Side-chain replacements in an antibody Fv directed at a DUF3783 protein

A tryptophan, the only one in the chain, occupied a loop at the site addressed here on a DUF3783 domain-containing protein from Ruthenibacterium. The site also included helices bearing charged and aliphatic side chains, and short stretches of strand. All structures and outcomes below were computed, and none was tested experimentally.

Target sequence: MKAHITSTPPTALCYGVSDDVKAVLREQEIVMKEIRPDELGCEVGSFLGRGRTRTGAPAVPPTESLLLMADFSRAQMNRLLDALRAAQAAVDFKAVLTPTNRDWTVADLMKELARERAAMQGRVEA

Starting Fv: VH: QVQLQESGPGLVKPSETLSLTCTVSGGSISRQDYSWVRQPPGKGLEWIGYISGSGSTNYNPSLKSRLTISVDMSKSQFSLTLSSATAADTAVYYCARDGVTFSAQLAYYWGQGTLVTVSS VL: DIVMTQSPLSLPVTPGEPASISCRSSQSDDESDTISFFAWYLQKPGQSPQLLIYLDSELVSGVPDRFSGSGSGTDFTLKISRVEAEDVGVYYCMQSSEDSATFGQGTRLEIK

This is the structural model for those sequences.
Amino acid sequence: MKAHITSTPPTALCYGVSDDVKAVLREQEIVMKEIRPDELGCEVGSFLGRGRTRTGAPAVPPTESLLLMADFSRAQMNRLLDALRAAQAAVDFKAVLTPTNRDWTVADLMKELARERAAMQGRVEA
Amino acid sequence: QVQLQESGPGLVKPSETLSLTCTVSGGSISRQDYSWVRQPPGKGLEWIGYISGSGSTNYNPSLKSRLTISVDMSKSQFSLTLSSATAADTAVYYCARDGVTFSAQLAYYWGQGTLVTVSS
Amino acid sequence: DIVMTQSPLSLPVTPGEPASISCRSSQSDDESDTISFFAWYLQKPGQSPQLLIYLDSELVSGVPDRFSGSGSGTDFTLKISRVEAEDVGVYYCMQSSEDSATFGQGTRLEIK
């Protein structure tokens, strides 16, 4: 079996995650980039060396946690998700990097994730 | 809240072009990804294709030669045309908005669907 | 072209009992540089489809935790630990990648 590194290492962009989540990432040897509240106005891609830095940050930062997976293989993603479940390390929002969401600010992405969650939780048939 | 509504003729003659429009409210059409899915009566779902807010498209290979998906940002609409319609194109057509968690065409918000019948 | 094969196509279940639906992709992505993901949808009678599971195993918010998804390679499974009457409908697996998506044929879950 050979070690396989094809392009960039898997990177987890994290906002507001617990120490349990950080420990799992460390055990999996996943590069972690922590997003501070004053960086929420930065584009997602900027944490990967691409995109624009801050244009503004929300006055009231989100309380939810975010784990955004960039450059993961499907096997790496599944190992991380399984390890998080085994450790009972909760995260409010899990996402993968996409060409579309790379150009969003972190704040805008989290706002839309909250809208998607609210839409599913609050669904009422008329 | 995001809402999607399909519109267009319910009856299309064979060999003519099937055309549908999806009107989107409750979001920014330019920053989102959108899909068309169809379901022939009594049958399963079939993915038709996808368009990003920037206009990039991906089409189901079985339909690609007849298919165009386009976006009109000023009207918050995206559209489907399928040329040379046959009876096999009779289906309920759904428009959908993909979730923000994937680059894949993962429909998250769905319209109610509209039946299009291709018949003489 | 990817073909997604579901099994069974019809699944009568007694309320309170478990249910399991399998899905198999015709294409392995072990050597692919294109990442694909699996999802599960439910279409209840008379309704539009709704997403239940994404990223192979993640529940959409608001979906009851009696639903679970798992899989590896080309084999994926949806499980319902205790079927309730509201679970009736047609379940579709879907494989999506950056340039395509494919649904399975559907599994009709019914109360017997």
């Amino acid at each position: 079996m050979k070690a396989h590194i094809t392009s960039t290492p898997p990177t987890a962009l994290c906002y507001g995650v617990s120490d349990d989540v950080k420990a799992v990432l460390r055990e999996q040897e996943i590069v972690m980039k922590e997003i501070r509240p004053d960086e929420l106005g930065c584009e997602v891609g900027s944490f990967l060396g691409r995109g624009r830095t801050r244009t503004g940050a929300p006055a009231v930062p989100p309380t939810e946690s975010l784990l955004l997976m960039a450059d993961f293989s499907r096997a790496q993603m599944n190992r991380l998700l399984d390890a998080l479940r085994a450790a009972q390390a909760a995260v409010d929002f899990k996402a993968v990097l996409t060409p579309t969401n790379r150009d969003w600010t972190v704040a805008d992405l989290m706002k839309e994730l909250a809208r998607e969650r609210a839409a599913m939780q609050g669904r009422v048939e008329a | 809240q995001v809402q999607l509504q399909e519109s267009g003729p319910g009856l299309v003659k064979p060999s003519e072009t099937l055309s549908l429009t999806c009107t989107v409210s409750g979001g920014s059409i330019s920053r989102q990804d959108y899909s068309w899915v169809r379901q022939p009566p009594g049958k399963g779902l079939e993915w038709i294709g996808y368009i990003s807010g920037s206009g990039s498209t991906n089409y189901n290979p079985s339909l690609k030669s007849r298919l165009t998906i386009s976006v009109d940002m000023s009207k918050s609409q995206f559209s489907l045309t399928l040329s040379s319609a046959t009876a096999a194109d009779t289906a309920v057509y759904y428009c959908a908005r993909d979730g923000v968690t994937f680059s894949a065409q993962l429909a998250y918000y769905w319209g109610q669907g509209t039946l299009v019948t291709v018949s003489s | 072209d990817i073909v997604m094969t579901q099994s069974p196509l019809s699944l009568p279940v007694t309320p309170g009992e478990p249910a399991s639906i399998s899905c198999r992709s015709s294409q392995s992505d072990d050597e692919s540089d294109t990442i694909s993901f699996f999802a599960w949808y439910l279409q209840k009678p008379g309704q539009s489809p709704q997403l239940l599971i994404y990223l192979d195993s993640e529940l959409v918010s608001g979906v009851p935790d009696r639903f679970s998804g798992s899989g590896s390679g080309t084999d994926f499974t949806l499980k319902i630990s205790r079927v309730e009457a509201e679970d009736v409908g047609v379940y579709y697996c879907m494989q999506s990648s950056e340039d395509s998506a494919t649904f399975g044929q559907g599994t009709r879950l019914e109360i017997k």

Numbering is sequential along each chain. Antibody residues are labelled heavy-chain or light-chain, and unlabelled residues belong to the target. Each variant was built on and compared with the parent, the best design up to that point.

1. The first variant combined heavy-chain Asp33Ile in CDR-H1 with light-chain Leu55Phe in CDR-L2. The aspartate had hydrogen-bonded to Thr100, and the leucine had rested on Met77 and Val96. The predicted hold on the target was neither firmer nor looser. The isoleucine touched Thr100 without a hydrogen bond, while the phenylalanine reached additionally to Leu81 and Ala95, so a loss and a gain may have cancelled.

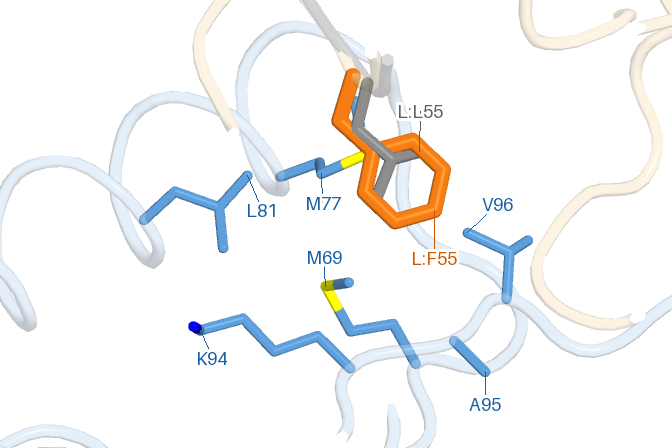
Light-chain Leu55Phe beside Met77, Leu81, Ala95 and Val96, with the old side chain gray, the new one orange and target residues blue. Throughout, dashed lines are the polar contacts of just the one model drawn; some don't hold up in repeat predictions, and the text doesn't count them.

2. Heavy-chain Asp33His and Tyr109Gly were joined by light-chain Phe37Val and Ser61Gln. The original residues had contacted, respectively, Thr100, Glu116 and Ala119, Met77, and Arg117 and Gln121. Predicted affinity was unaltered. The histidine lost the hydrogen bond to Thr100 and the glycine made no steady contact, but the valine still met Met77 and the glutamine preserved the serine's interactions. The tyrosine ring appeared dispensable in this setting.

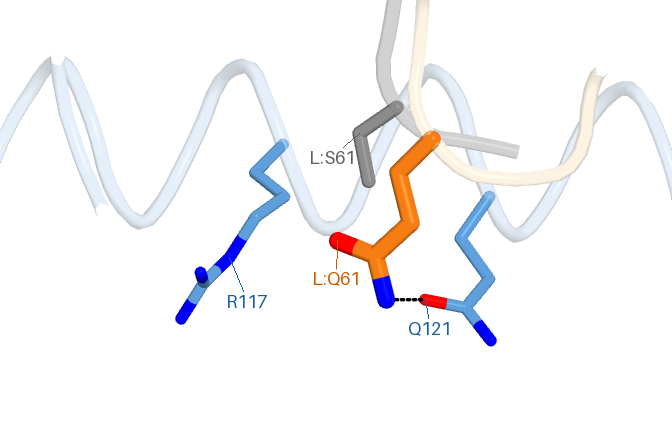
Light-chain Ser61Gln with Arg117 and Gln121.

3. Heavy-chain Tyr109Phe altered the ring lying on Glu116 and Ala119, and light-chain Leu55Ile the side chain against Met77 and Val96. Computed affinity was maintained. The phenylalanine added Met120, and the isoleucine exchanged Val96 for Leu81. Both conservative replacements probably offered much the same nonpolar surface as before.

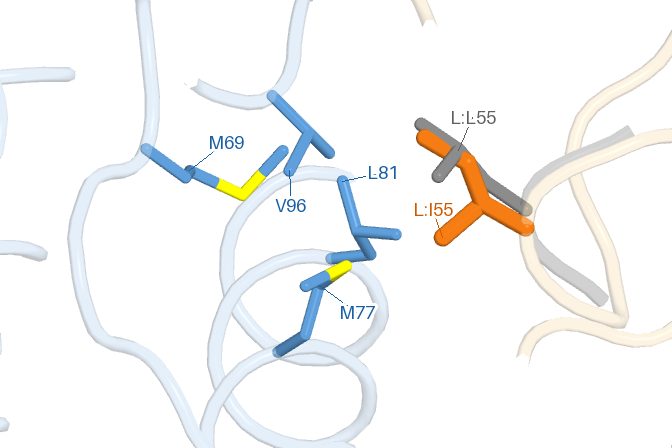
Light-chain Leu55Ile among Met69, Met77, Leu81 and Val96.

4. Heavy-chain Gln32Phe and Ala104Pro were made with light-chain Ser36Thr and Asp56Thr. The glutamine had lain against Trp104, the alanine had no steady contact, and the serine had grazed Arg74. The aspartate had formed a salt bridge with Arg74 and a hydrogen bond with Asn78. The predicted outcome for binding was an improvement, and this variant became the parent. The phenylalanine packed against Trp104 and Glu112, and the proline against Thr98. Light-chain Thr56 kept the bond to Asn78 without the salt bridge, while light-chain Thr36 and Gln95 now hydrogen-bonded to Arg74. Added packing and new partners for the arginine may have outweighed the lost charge pair, although no replacement could be credited individually.

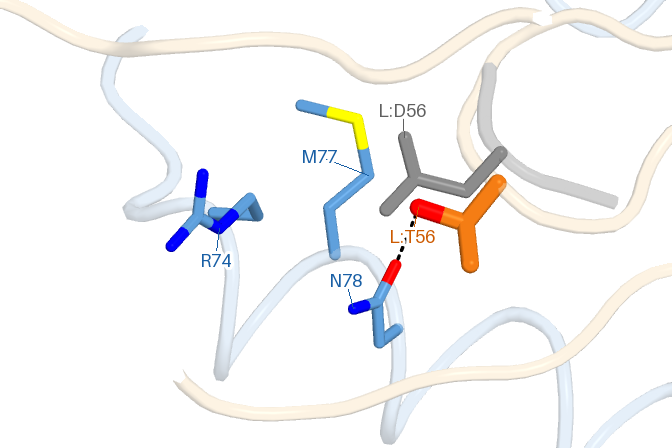
Light-chain Asp56Thr near Arg74, Met77 and Asn78.

5. Heavy-chain Phe32Asn removed the ring from Trp104 and Glu112, and light-chain Leu55Phe replaced a leucine now touching Met77, Leu81 and Val96. Relative to the new parent, the modelled grip was about equally firm. The asparagine only brushed Thr100 and Trp104, whereas the phenylalanine extended to Met69, Lys94 and Ala95. Either the effects offset each other or neither position was very sensitive.

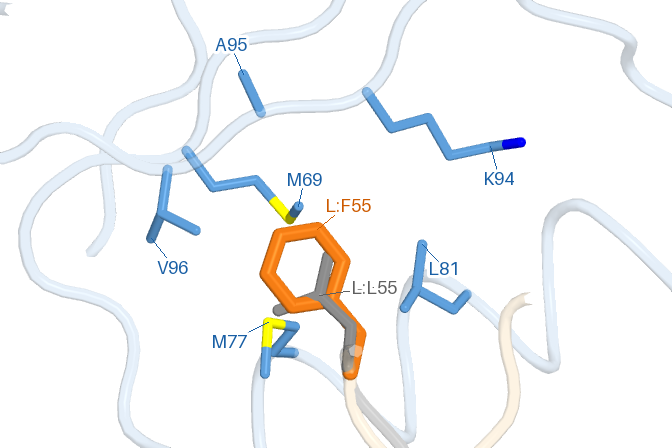
Light-chain Leu55Phe with Met69, Met77, Leu81, Lys94, Ala95 and Val96.

6. Light-chain Ser32Thr and Phe37Tyr both fell in CDR-L1, where the serine had no steady partner and the phenylalanine lay on Met77 and Val96. Expected affinity remained in the same class. The threonine stayed clear of the target and the tyrosine reproduced the ring's packing, its hydroxyl apparently adding little.

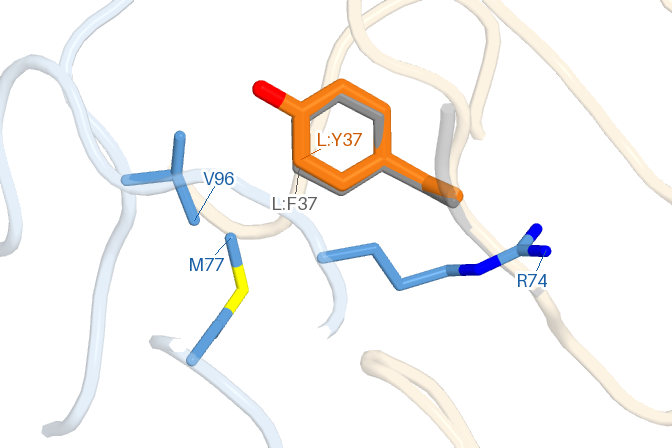
Light-chain Phe37Tyr beside Arg74, Met77 and Val96.

7. This variant carried light-chain Ile35Thr, Thr36Met, Phe37Tyr and Val60Ala. In the parent, the isoleucine had skimmed Phe72 and Arg74, the threonine had hydrogen-bonded to Arg74, the phenylalanine had covered Met77 and Val96, and the valine had touched Met120. Predicted affinity held steady. The new threonine bonded to the Phe72 backbone and the tyrosine retained the ring's contacts, but the methionine gave up the Arg74 bond and the alanine fell short of Met120. Neither lost interaction seemed essential, though the new bond may have compensated.

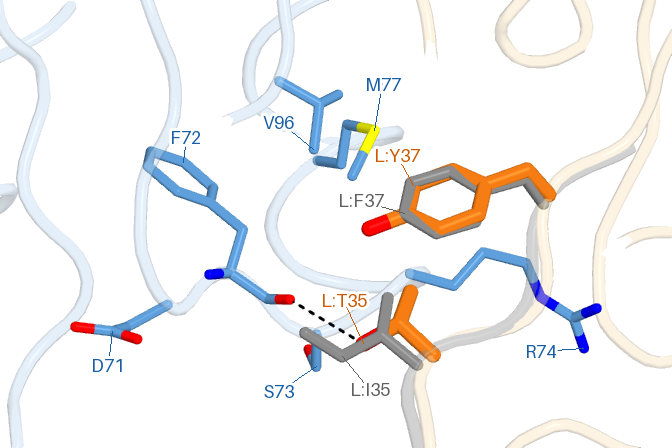
Light-chain Phe37Tyr and Ile35Thr with Phe72, Arg74, Met77 and Val96.

8. Light-chain Ser32Gly accompanied three neighbouring replacements, light-chain Thr56Asn, Ser57Trp and Glu58Arg. The first position had no steady contact. The others had hydrogen-bonded to Asn78, hydrogen-bonded to Arg85, and formed salt bridges with Arg85 and Lys94, respectively. The model predicted a decline in binding. The Fv shifted on the target, and the asparagine lost the Asn78 bond. The tryptophan packed on Leu81 and Arg85 and bonded to Asp82, but the arginine placed a positive charge near Lys94. Reversing the charge opposite this basic patch was a plausible cause, although it was not isolated.

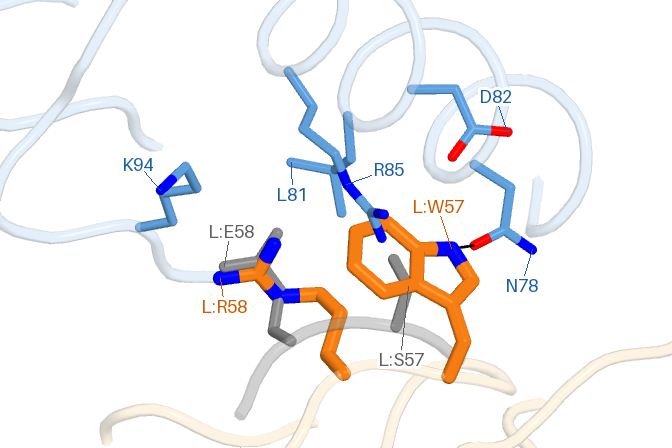
Light-chain Ser57Trp and Glu58Arg facing Leu81, Asp82, Arg85 and Lys94.

9. Heavy-chain Gly99Ala changed a CDR-H3 residue in slight contact with Glu116, and light-chain Ser57Arg replaced the hydrogen-bond partner of Arg85. The predicted hold was looser than the parent's. The alanine still only grazed Glu116. The arginine formed a salt bridge with Asp82, but the Arg85 bond disappeared, as did those from light-chain Thr56 to Asn78 and light-chain Gln95 to Arg74. As in variant 8, a bulky residue here may have disturbed the surrounding polar contacts.

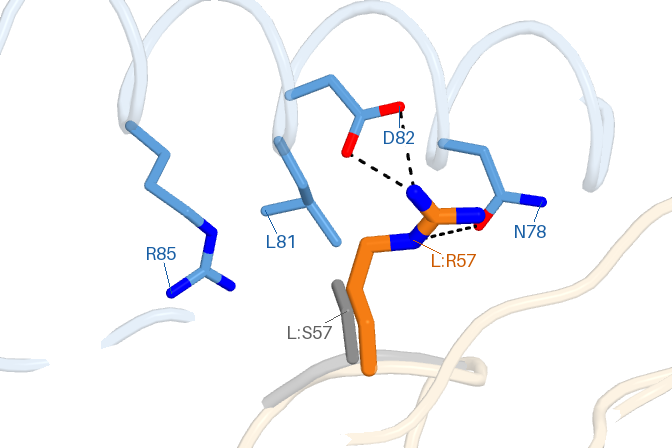
Light-chain Ser57Arg with Asn78, Leu81, Asp82 and Arg85.

10. Heavy-chain Arg97Gln was combined with light-chain Ser32Asp, Phe38Val and Ser61Gly. The arginine had formed salt bridges with Glu112 and Glu116, and light-chain Ser61 had met Arg117 and bonded to Gln121. The other serine had no steady contact, and the phenylalanine had brushed Arg74. Predicted affinity was severely compromised. The glutamine, aspartate and valine made no steady contacts, the glycine barely reached the target, and light-chain packing on Val96 was lost. Removing the positive charge opposite the glutamates probably contributed, perhaps together with loss of the Gln121 bond.

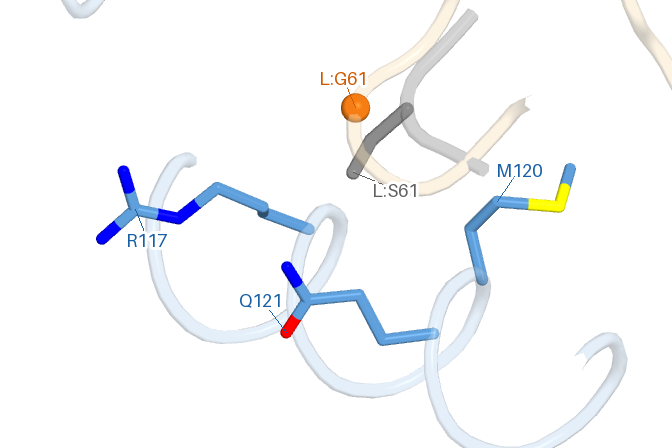
Light-chain Ser61Gly near Arg117, Met120 and Gln121.

11. Heavy-chain Gly99Arg, Tyr108His and Tyr109Ile were introduced with light-chain Ile35Leu. The glycine had grazed Glu116, and the isoleucine Phe72 and Arg74. Both tyrosines had packed on Glu116 and Met120, the first also bonding to the Glu116 backbone and the second touching Ala119. Computed affinity decreased sharply. The arginine formed a salt bridge with Glu116, but heavy-chain Arg97 and Val100 lost their bonds to that residue. The histidine retained only packing on Glu116, the new isoleucine made no steady contact, and the leucine remained peripheral. The long arginine may have crowded CDR-H3 while its cover over Met120 was removed.

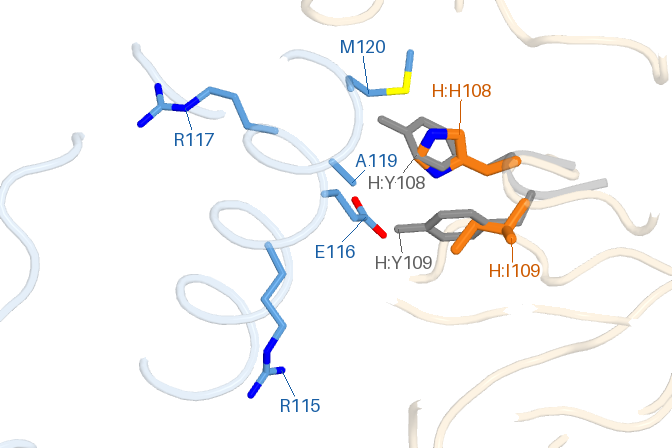
Heavy-chain Tyr108His and Tyr109Ile beside Glu116, Ala119 and Met120.

12. Heavy-chain Tyr108Leu and Tyr109Ile replaced the same rings over Glu116 and Met120. Light-chain Phe37Asn and Ser61Asn altered the contacts with Met77 and Val96 and with Arg117 and Gln121, respectively. The expected result was a decline in binding. The binding pose moved, and although the leucine still packed on Glu116 and Met120, the isoleucine did not. Light-chain Asn37 had no steady contact, and light-chain Asn61 touched Arg117 without bonding to Gln121. Losing the Met77 contact, which valine and tyrosine had both preserved, may have added to the cost of replacing both heavy-chain rings.

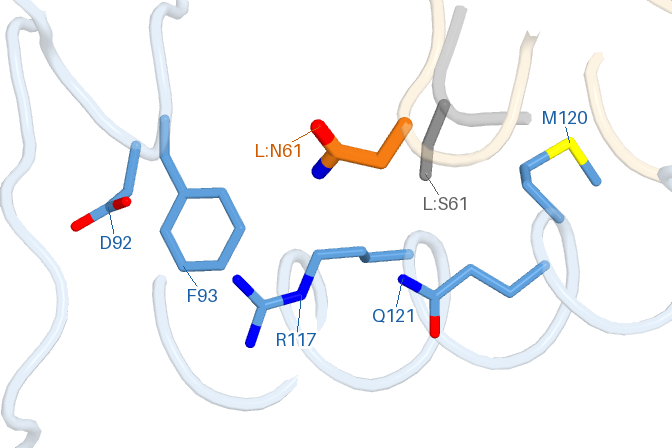
Light-chain Ser61Asn with Arg117, Met120 and Gln121.

13. Heavy-chain Tyr108Val shortened the residue that packed on Glu116 and Met120 and bonded to the Glu116 backbone. Light-chain Asp33Leu changed one that barely reached Ile5. The predicted hold was essentially that of the parent. The valine kept only Met120, and the leucine made no steady contact. The tyrosine's hydrogen bond thus seemed unnecessary, at least with the adjacent ring present.

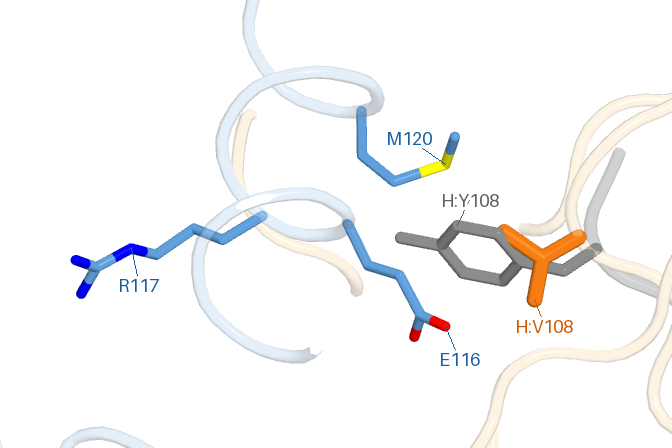
Heavy-chain Tyr108Val near Glu116, Arg117 and Met120.

14. Heavy-chain Arg31Leu, Thr101Tyr and Tyr108Phe were made with light-chain Asp33Thr. The arginine had lain on Trp104 and formed a salt bridge with Asp108. The threonine had packed against Ala95, Leu109 and Leu113, with a backbone-to-backbone hydrogen bond to Val96. The tyrosine had covered Glu116 and Met120, and the aspartate had grazed Ile5. Modelled affinity was compromised. The leucine lost the salt bridge and scarcely touched Trp104. The new tyrosine kept the Val96 bond but left Leu109 and reached Lys94 and Glu116. The phenylalanine met Met120 and Arg123, and the new threonine skimmed His4. The missing arginine or excess bulk beside Val96 could each have been responsible.

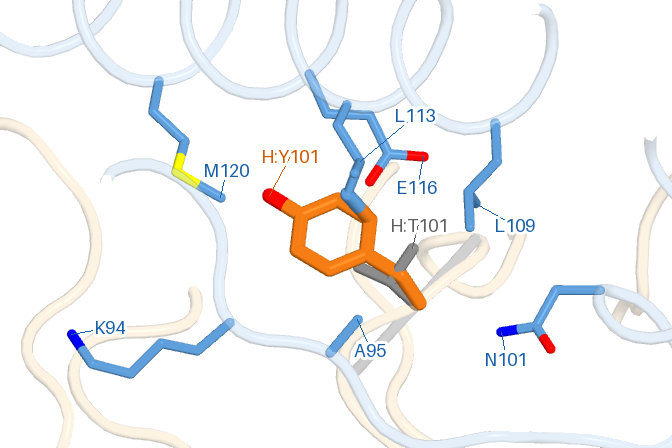
Heavy-chain Thr101Tyr among Lys94, Ala95, Leu109, Leu113 and Glu116.

15. Heavy-chain Gly99Ser and Thr101Gly replaced the glycine grazing Glu116 and the threonine that packed on Ala95, Leu109 and Leu113 and bonded to Val96. Predicted affinity increased, and both replacements were retained. The serine hydrogen-bonded to Glu116, which lost its salt bridge to heavy-chain Arg97. The glycine shed the side-chain packing but kept the backbone bond to Val96, and heavy-chain Arg31 regained a backbone hydrogen bond to Trp104. A small hydroxyl may have suited Glu116 while the glycine let the loop settle, but the two were not tested separately.

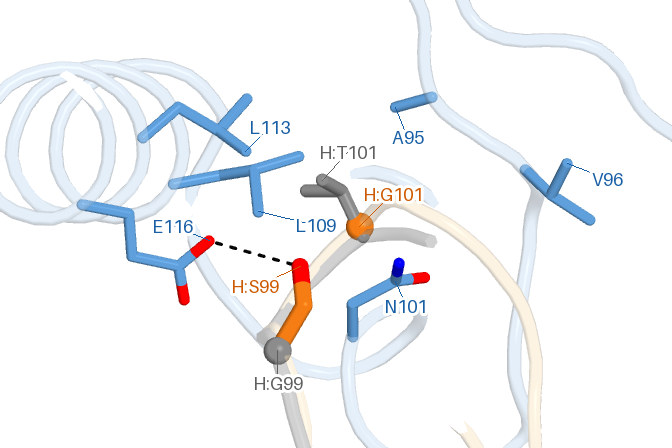
Heavy-chain Thr101Gly and Gly99Ser with Ala95, Val96, Leu109, Leu113 and Glu116.

Variant 15 was the best design overall, with a confidently modelled interface and stronger predicted binding than the starting Fv. It carried heavy-chain Gln32Phe, Gly99Ser, Thr101Gly and Ala104Pro, and light-chain Ser36Thr and Asp56Thr.

Final Fv: VH: QVQLQESGPGLVKPSETLSLTCTVSGGSISRFDYSWVRQPPGKGLEWIGYISGSGSTNYNPSLKSRLTISVDMSKSQFSLTLSSATAADTAVYYCARDSVGFSPQLAYYWGQGTLVTVSS VL: DIVMTQSPLSLPVTPGEPASISCRSSQSDDESDTITFFAWYLQKPGQSPQLLIYLTSELVSGVPDRFSGSGSGTDFTLKISRVEAEDVGVYYCMQSSEDSATFGQGTRLEIK

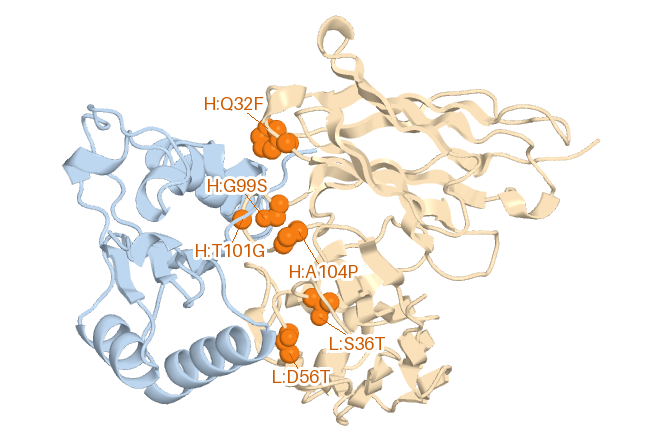
The final complex, with the target pale blue, the Fv pale orange and side chains differing from the start shown as orange spheres.

The predictions favored a CDR-H3 that placed heavy-chain Val100 against Trp104, Leu109 and Leu113 and bonded through its backbone to Val96, Asn101 and Glu116, with a small serine and glycine flanking that valine. They also favored complementary charges: heavy-chain Arg31 opposite Asp108, heavy-chain Arg97 opposite Glu112, and light-chain Glu58 opposite Arg85 and Lys94. Small hydroxyl residues at light-chain positions 36, 56, 57 and 61 suited Arg74, Asn78, Arg85 and Gln121, respectively. The patch around Met77 and Val96 accepted various hydrophobic side chains at light-chain positions 37 and 55.

The changes to avoid, each seen only in combination with others, were removal of those charges, bulk at heavy-chain positions 99 and 101 or light-chain position 57, asparagine against Met77, loss of the Gln121 bond, and replacement of both heavy-chain tyrosines near Met120 together. A new salt bridge did not guarantee stronger predicted binding when neighbouring bonds were lost.